# Minibinder design against a phage gp6-like head-tail connector protein

The binder covers a mostly helical, strongly acidic surface of the phage gp6-like head-tail connector protein from Hyphomicrobiales. Aspartates and glutamates crowd one end of this surface, a proline sits near the middle, and small polar residues lie at the other end.

Target sequence: MKSREQLVTRALQKLKVLAAGQSPSAEDYQVVNDDVEPVLSDLSTRNVYPFGDPDQIEDNAFVQLAICLAIASANDFGSPQIDSGLSNEQLRLSTESRLRELTAQTLSGQPLQVDYF

Starting binder sequence: SEREMILLKLKGVEKAIAMLEQKLQRYLNEREEQGGGDEQLERMIESTEEKIERYEENKEEKEIELEQA

Computed backbone of the complex, before any changes:
């Protein structure tokens, strides 16, 4: 499980506002922290990832949720490019596709099937 | 149940709106302290206002879904 603070910190690192091992300013933290519930609500209402608990974030969704949070907050930090090879919109679509896969796995109660030859 | 899931989503949308309103209020306070004229701050305010409108529409959609469930 990951905490809300870990999620916000990871998003700030994705936005390149925070280097590894640094603590965020209260102002930067608050800007991203204010977007946590909006991001989780958006993913839930669109059935992309309905399991978001801001205080108990599943390890398997953590990085993808942090990317979604960074993209949602990007305008507040001058819209930095988060991924070296993708626009933020392309990254959002790819990340949400991953979250949909996790949602499907959780609802089925089964891991992804391995092909047998 | 379907009704219970819609109610949970409504609670989430209401919290999301509250957080965005807090964010908007901080930006409005910053604009007043500066006296205006910061183009980036104006874009941040506008973007936040547009998000609030979208989330209020999402709330209305979920309220309609609840009435139909």
């Amino acid at each position: 499980m990951k905490s809300r603070e870990q999620l916000v910190t990871r998003a700030l690192q994705k936005l390149k506002v925070l280097a590894a091992g640094q603590s965020p300013s209260a102002e930067d933290y608050q800007v991203v922290n204010d977007d946590v519930e909006p991001v989780l609500s958006d993913l839930s209402t669109r059935n992309v990832y309905p399991f978001g608990d801001p205080d108990q974030i599943e390890d398997n969704a953590f990085v993808q949720l942090a990317i979604c949070l960074a993209i949602a907050s990007a305008n507040d930090f001058g819209s930095p490019q988060i991924d070296s090879g993708l626009s933020n919109e392309q990254l959002r679509l790819s990340t949400e596709s991953r979250l949909r896969e996790l949602t499907a796995q959780t609802l089925s109660g089964q891991p992804l099937q391995v092909d047998y030859f | 149940s379907e009704r219970e899931m819609i109610l949970l989503k409504l609670k989430g949308v209401e919290k999301a709106i509250a957080m965005l309103e807090q964010k908007l209020q901080r930006y409005l306070n910053e604009r007043e302290e500066q006296g205006g004229g910061d183009e980036q701050l104006e874009r941040m305010i506008e973007s936040t206002e547009e998000k609030i409108e979208r989330y209020e529409e999402n709330k209305e959609e979920k309220e309609i879904e609840l009435e139909q469930a």

The binder has 69 residues and meets the target with two helices. Helix 1 runs from Lys9, beside target Thr45 and Asn47, past target Pro38 to Glu30, near target Glu27. Helix 2 adds contacts with target Pro38, Thr45, Ala72 and Asn75.

All structures here are predicted, and every binding outcome is computed from their interfaces rather than measured. Each variant is built on the reference, the best design so far, and compared with it. The first reference is the starting binder.

## Helix 1 along the acidic surface

Computationally, the binder carrying V13F binds far less favorably than the reference. Binder Val13 only grazes target Ser41 and Thr45, and with phenylalanine there the binder has no reliable placement. A light contact need not mean spare room, and the ring may be too large for this spot.

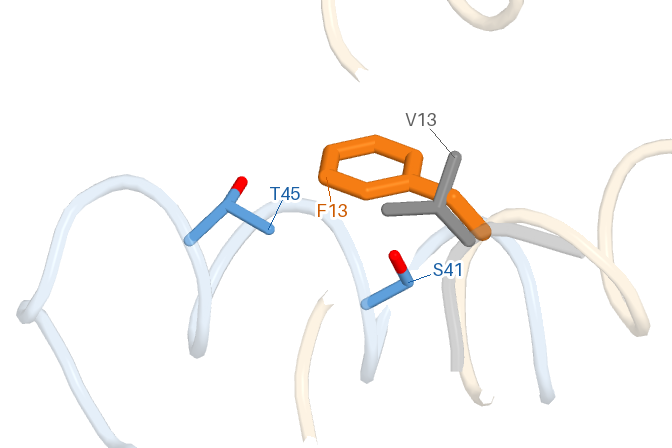
V13F beside target Ser41 and Thr45, laid onto the earlier pose, with the old side chain gray, the new one orange and target residues blue. Dashes in these pictures mark polar contacts in a single prediction; some don't hold up in repeat predictions, and the text doesn't count them.

Per the model, R26P probably lowers affinity sharply. Binder Arg26, on helix 1, lies against target Gln30 and forms a salt bridge with Asp34. The variant yields no dependable complex. Proline cannot supply the charge pair, and it may also distort the helix because it lacks a backbone amide hydrogen.

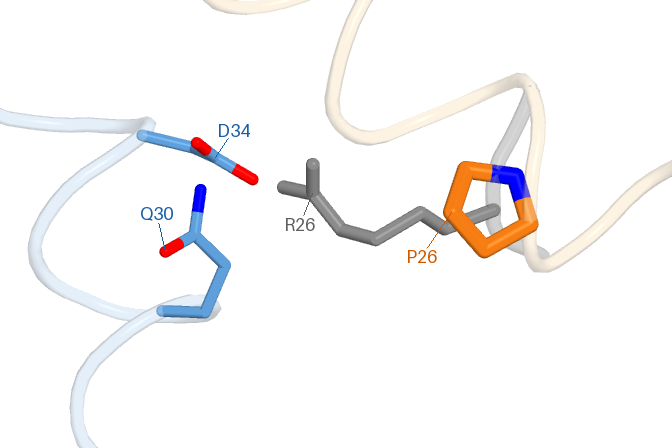
R26P with target Gln30 and Asp34, laid onto the earlier pose.

Judged against the reference, K15Y together with A16V confers greatly diminished predicted binding. Binder Lys15 rests on target Glu37 and Ala16 on Pro38, while the variant's position is uncertain. The edits remove a positive charge near a glutamate and add a branched side chain against the proline. Either could be responsible.

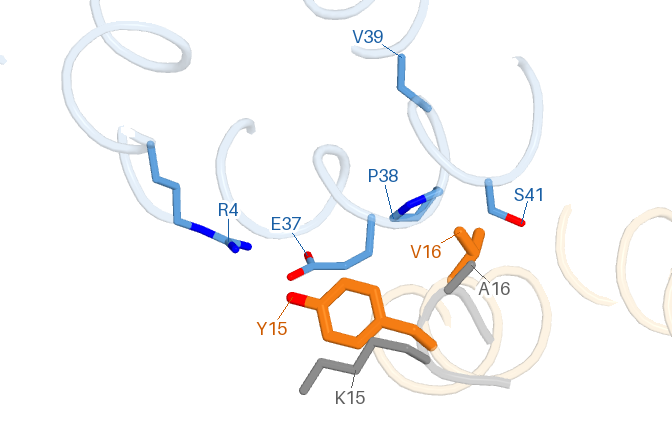
K15Y and A16V near target Glu37, Pro38 and Ser41, laid onto the earlier pose.

Computationally, R26V compares very unfavorably with the reference, and the model cannot place the binder with confidence. Valine keeps the backbone hydrogen bonding that proline removes, but it is short and uncharged. This points toward the loss of arginine's contacts with target Gln30 and Asp34, although valine is also a poor helix former.

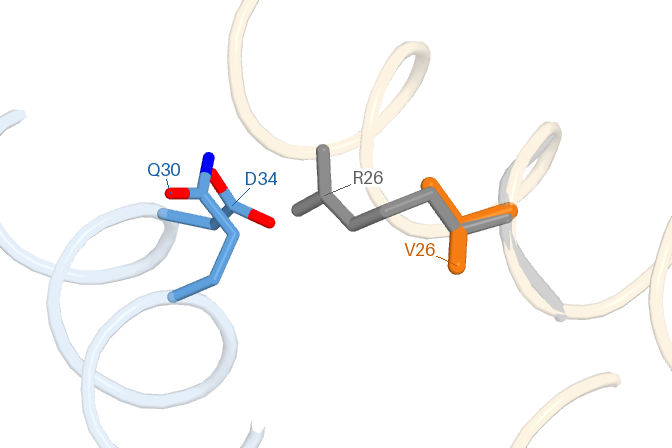
R26V with target Gln30 and Asp34, laid onto the earlier pose.

Per the model, Y27L probably weakens binding by a wide margin. Binder Tyr27, on helix 1, hydrogen bonds to target Asp76, and the leucine variant finds no well-defined binding mode. Leucine is shorter and has no hydroxyl to offer the carboxylate, so tyrosine's reach, ring or polar tip may be needed.

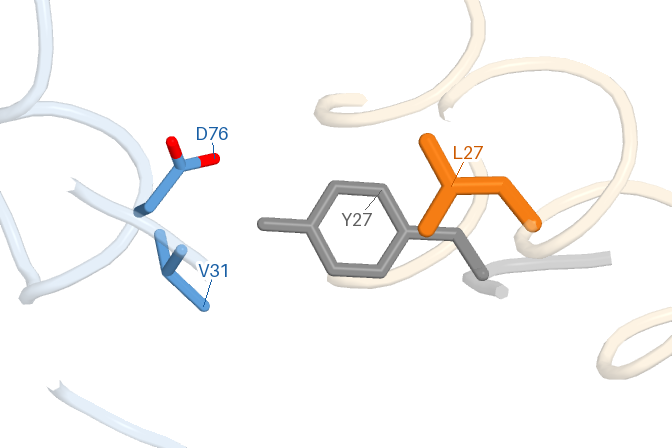
Y27L with target Val31 and Asp76.

Judged against the reference, K23N confers much weaker modelled binding. Binder Lys23 extends from helix 1 across target Asp34 to form salt bridges with Asp35 and Asp76. With asparagine, the docking becomes unreliable. A short, neutral amide is presumably no substitute for a positive charge held between these carboxylates.

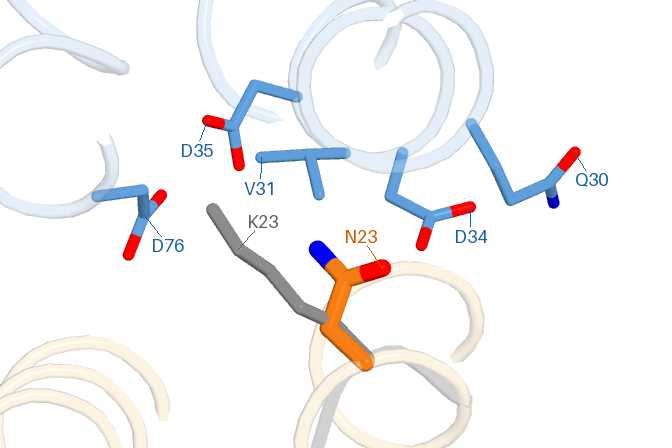
K23N among target Asp34, Asp35 and Asp76, laid onto the earlier pose.

Computationally, the binder carrying R26A falls far below the reference, again without a trustworthy placement. Alanine favors helices and is too small to crowd its neighbors, so backbone strain and clashes are unlikely explanations. The simplest inference from proline, valine and alanine is that binder Arg26 matters for its own contacts with target Gln30 and Asp34. None of the edits so far is kept.

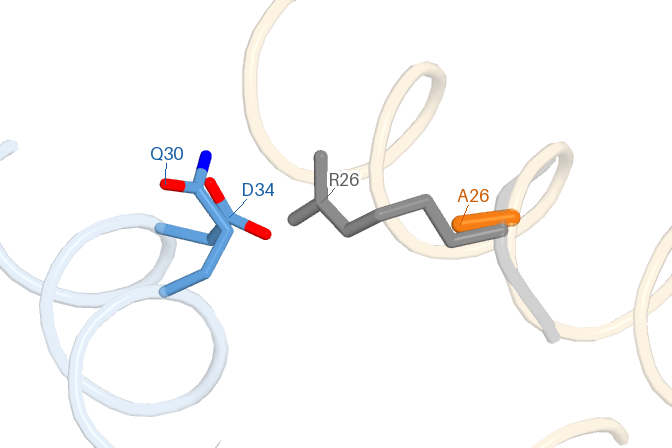
R26A with target Gln30 and Asp34, laid onto the earlier pose.

## Around target Pro38 and Thr45

Per the model, M19S probably boosts affinity greatly. Binder Met19, midway along helix 1, lies over target Asp34, Glu37 and Pro38. Serine still touches Asp34 and Pro38 and makes a hydrogen bond to Glu37, while binder Ala16 gains a contact with that glutamate. A small hydroxyl likely suits these acidic neighbors better than a long, nonpolar side chain, and it may let the helix settle closer. The M19S design becomes the reference.

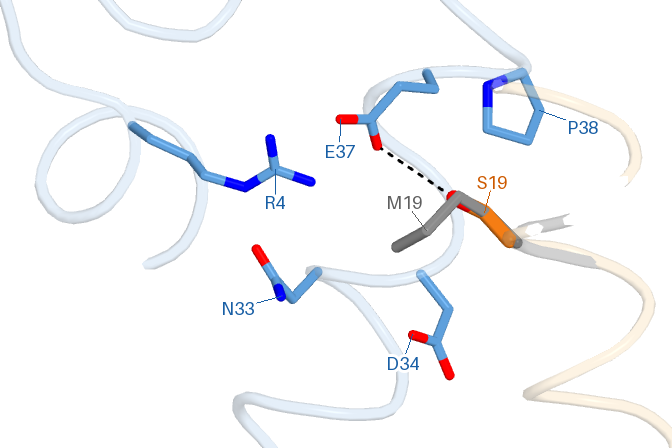
M19S with target Asp34, Glu37 and Pro38.

Judged against this reference, N58F confers far poorer predicted binding. Binder Asn58, on helix 2, only brushes target Thr45, and phenylalanine does no more. Elsewhere, binder Ala16 loses its packing on target Glu37, Ser19 on Asp34, and Lys62 on Thr45. The ring seems to disturb the fit of both helices without gaining any surface in return, and it is not kept.

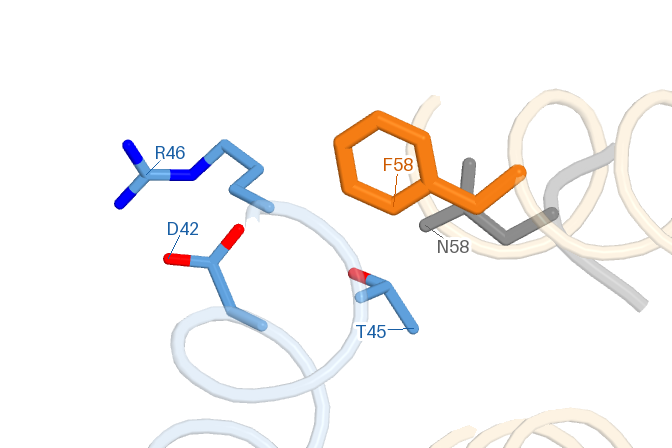
N58F near target Asp42, Thr45 and Arg46.

## The aspartate cluster and target Ser41

Computationally, the binder carrying K23R binds much less favorably than the reference. Binder Lys23 pairs with target Asp35 and Asp76, yet the arginine variant cannot be docked reliably despite keeping the charge. Taken with the asparagine result, this suggests that the site needs both charge and shape. Lysine's compact ammonium group may fit where a broad, flat guanidinium does not.

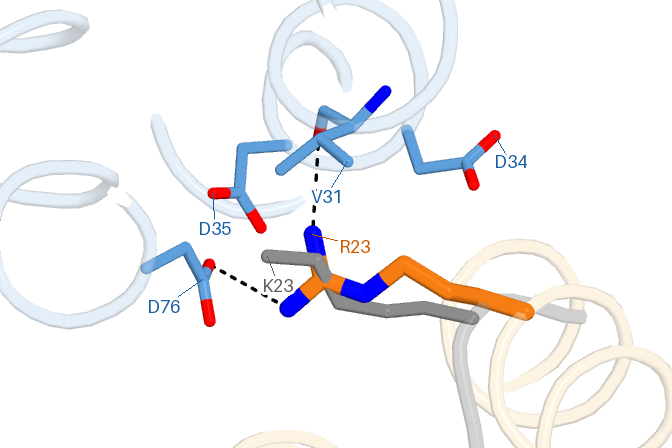
K23R among target Val31, Asp34, Asp35 and Asp76.

Per the model, G12T probably raises affinity. Binder Gly12, on helix 1, hardly reaches target Ser41, whereas threonine packs against it and hydrogen bonds to it. The backbone of binder Val13 also gains a hydrogen bond to Ser41, and Met44 on helix 2 comes to rest on target Asp76, although Ala16 loses touch with Glu37. Threonine plausibly fills a small gap while giving the serine a polar partner. G12T joins M19S in the reference.

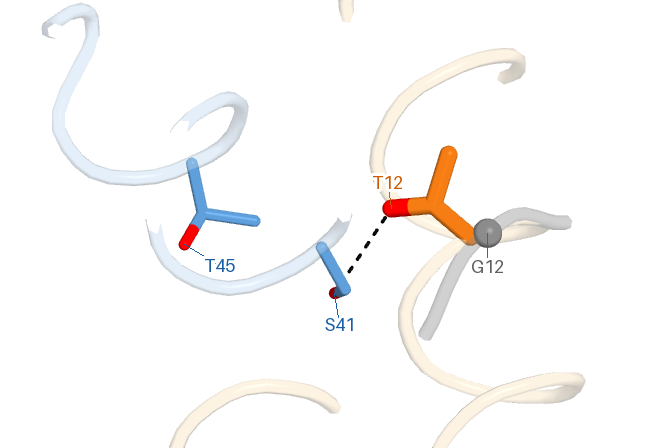
G12T with target Ser41 and Thr45.

Judged against the updated reference, L20G combined with K23R confers severely diminished modelled binding. Binder Leu20 covers target Pro38, Lys23 bridges to Asp35 and Asp76, and the variant has no convincing placement. Glycine removes nonpolar packing and makes the helix more flexible. However, K23R has a similar effect alone, so the cost of L20G is unknown.

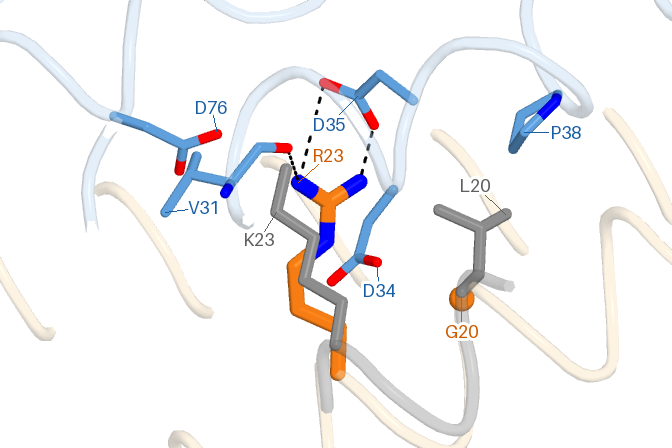
L20G and K23R with target Asp34, Asp35, Pro38 and Asp76.

## Target Thr45 and the middle of helix 1

Computationally, K62F leaves the binder far behind the reference. Binder Lys62, on helix 2, lies against target Thr45, as does the phenylalanine. Binder Met5 gains a contact with target Pro50, and Ala16 regains Glu37. However, binder Lys9 loses its packing on Thr45, and Thr12 and the Val13 backbone lose their hydrogen bonds to target Ser41. The ring appears to shift this end of the interface, trading polar bonds for less useful packing.

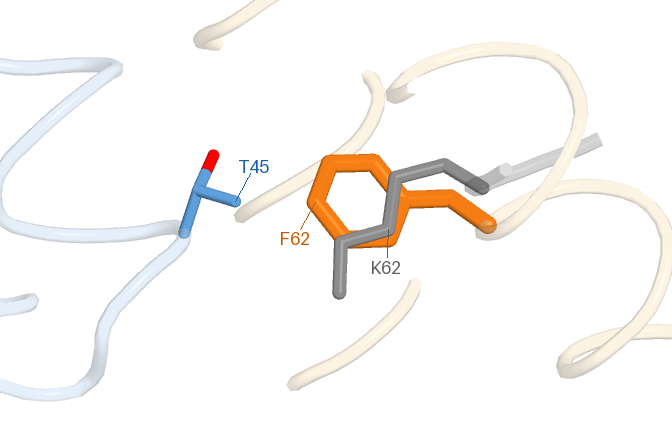
K62F with target Thr45.

Per the model, L20I together with R26N probably reduces affinity drastically. In the reference, binder Leu20 sits on target Pro38 while Arg26 contacts Gln30 and Asp34. The variant gives no reliable bound structure. Asparagine lacks arginine's length and charge, which fits the other results at position 26, but the contribution of isoleucine cannot be separated out.

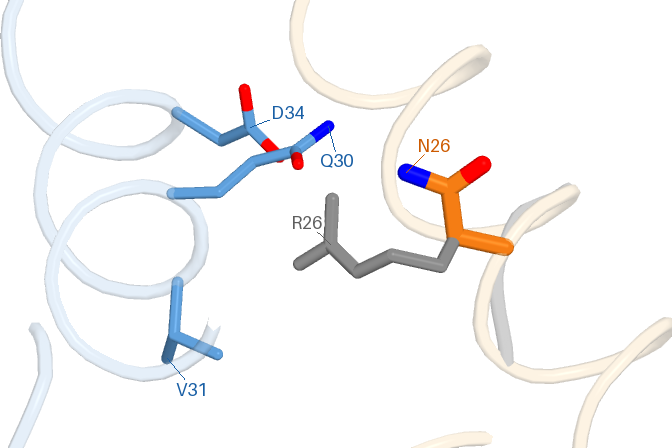
R26N near target Gln30, Val31 and Asp34, laid onto the earlier pose.

Judged against the reference, A16S confers much lower predicted affinity. Binder Ala16 presses its methyl group against target Pro38, and with serine the model no longer settles on a binding position. The contacts do not fully explain so large an effect. A hydroxyl may be poorly satisfied against the proline ring, and serine, like the valine tried earlier, favors helices less than alanine does.

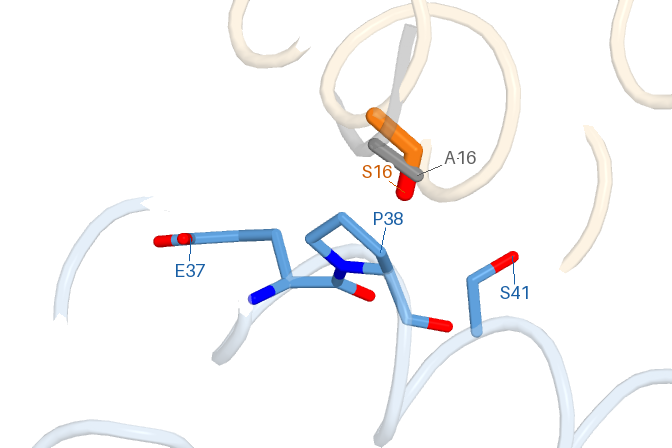
A16S with target Glu37, Pro38 and Ser41, laid onto the earlier pose.

## Target Glu27, Asp35 and Asp76

Computationally, the binder carrying K23L binds far less favorably than the reference. The salt bridges from binder Lys23 to target Asp35 and Asp76 disappear, and the binder adopts a different pose, with Leu23 against target Leu107. Leucine has no charge to offer the aspartates, and the move supports the idea that lysine anchors the original arrangement. The reference still carries only G12T and M19S.

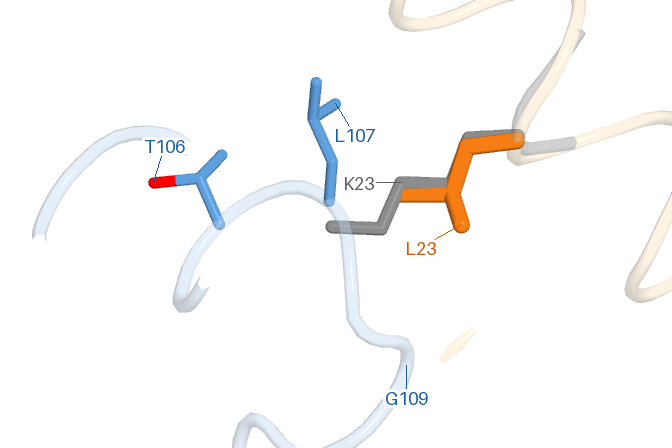
K23L near target Thr106, Leu107 and Gly109, with the old binder laid onto the new pose.

Per the model, E30K together with M44R probably boosts affinity. Binder Glu30, on helix 1, sits close to the like charge of target Glu27, and lysine turns this into a salt bridge. On helix 2, Arg44 keeps methionine's packing on target Asp76, hydrogen bonds to that residue's backbone and also pairs with Glu27.

Binder Lys23 gains a hydrogen bond to the backbone of target Val31, and Lys51 a salt bridge with Asp35. Binder Ser19 loses its packing on target Pro38, and Gln40 its hydrogen bond to the Asn75 backbone. Better charge matching likely outweighs these losses, though neither edit is tested alone. Both are carried forward.

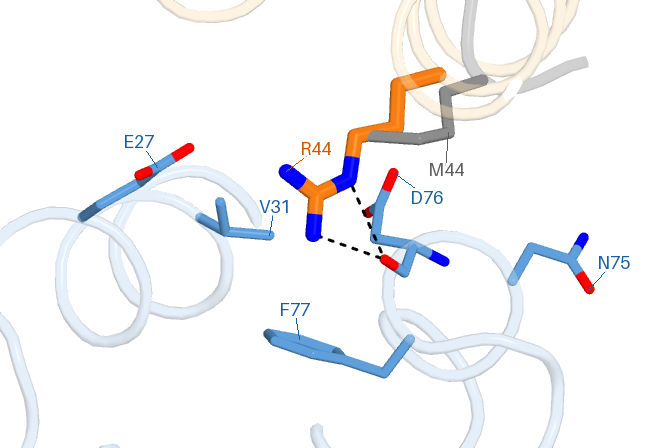
M44R with target Glu27, Val31, Asn75, Asp76 and Phe77.

## The resulting interface

The best design overall carries G12T, M19S, E30K and M44R. It is predicted to bind far better than the starting binder, and its interface is modelled with confidence.

Final binder sequence: SEREMILLKLKTVEKAIASLEQKLQRYLNKREEQGGGDEQLERRIESTEEKIERYEENKEEKEIELEQA

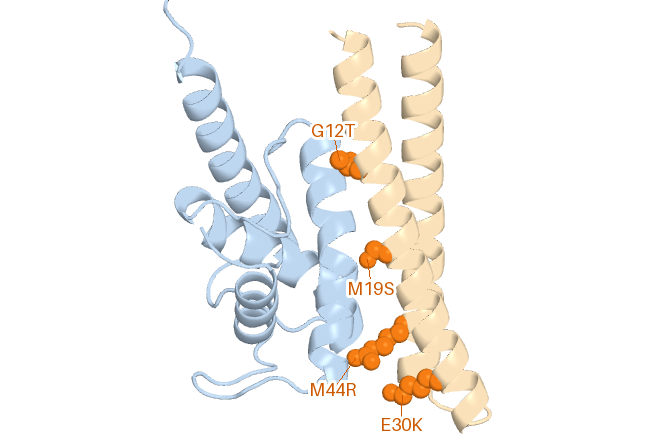
The whole final complex, with the target pale blue, the binder pale orange and side chains that differ from the start as orange spheres.

## What the target wants from a binder

At the acidic end, the predictions favor long, positively charged side chains. Binder position 23 calls specifically for lysine, paired with target Asp35 and Asp76, and position 26 for arginine, paired with Asp34. Binder Lys30 and Arg44 are favored together at target Glu27, and Lys51 adds to the pairing with Asp35. Tyrosine is preferred to leucine at binder position 27, although in the final model it packs on target Val31 instead of bonding to Asp76.

Around target Pro38, the predictions favor alanine at binder position 16, with Leu20 and Tyr55 also covering the proline. Small hydroxyl side chains suit binder position 12, where threonine bonds to target Ser41, and position 19, where serine ends up bonding to the Asp34 backbone.

The predictions disfavor phenylalanine at binder positions 13, 58 and 62 around target Thr45, serine at position 16, and every tested replacement of Lys23 or Arg26. An acidic side chain facing target Glu27 is probably also best avoided.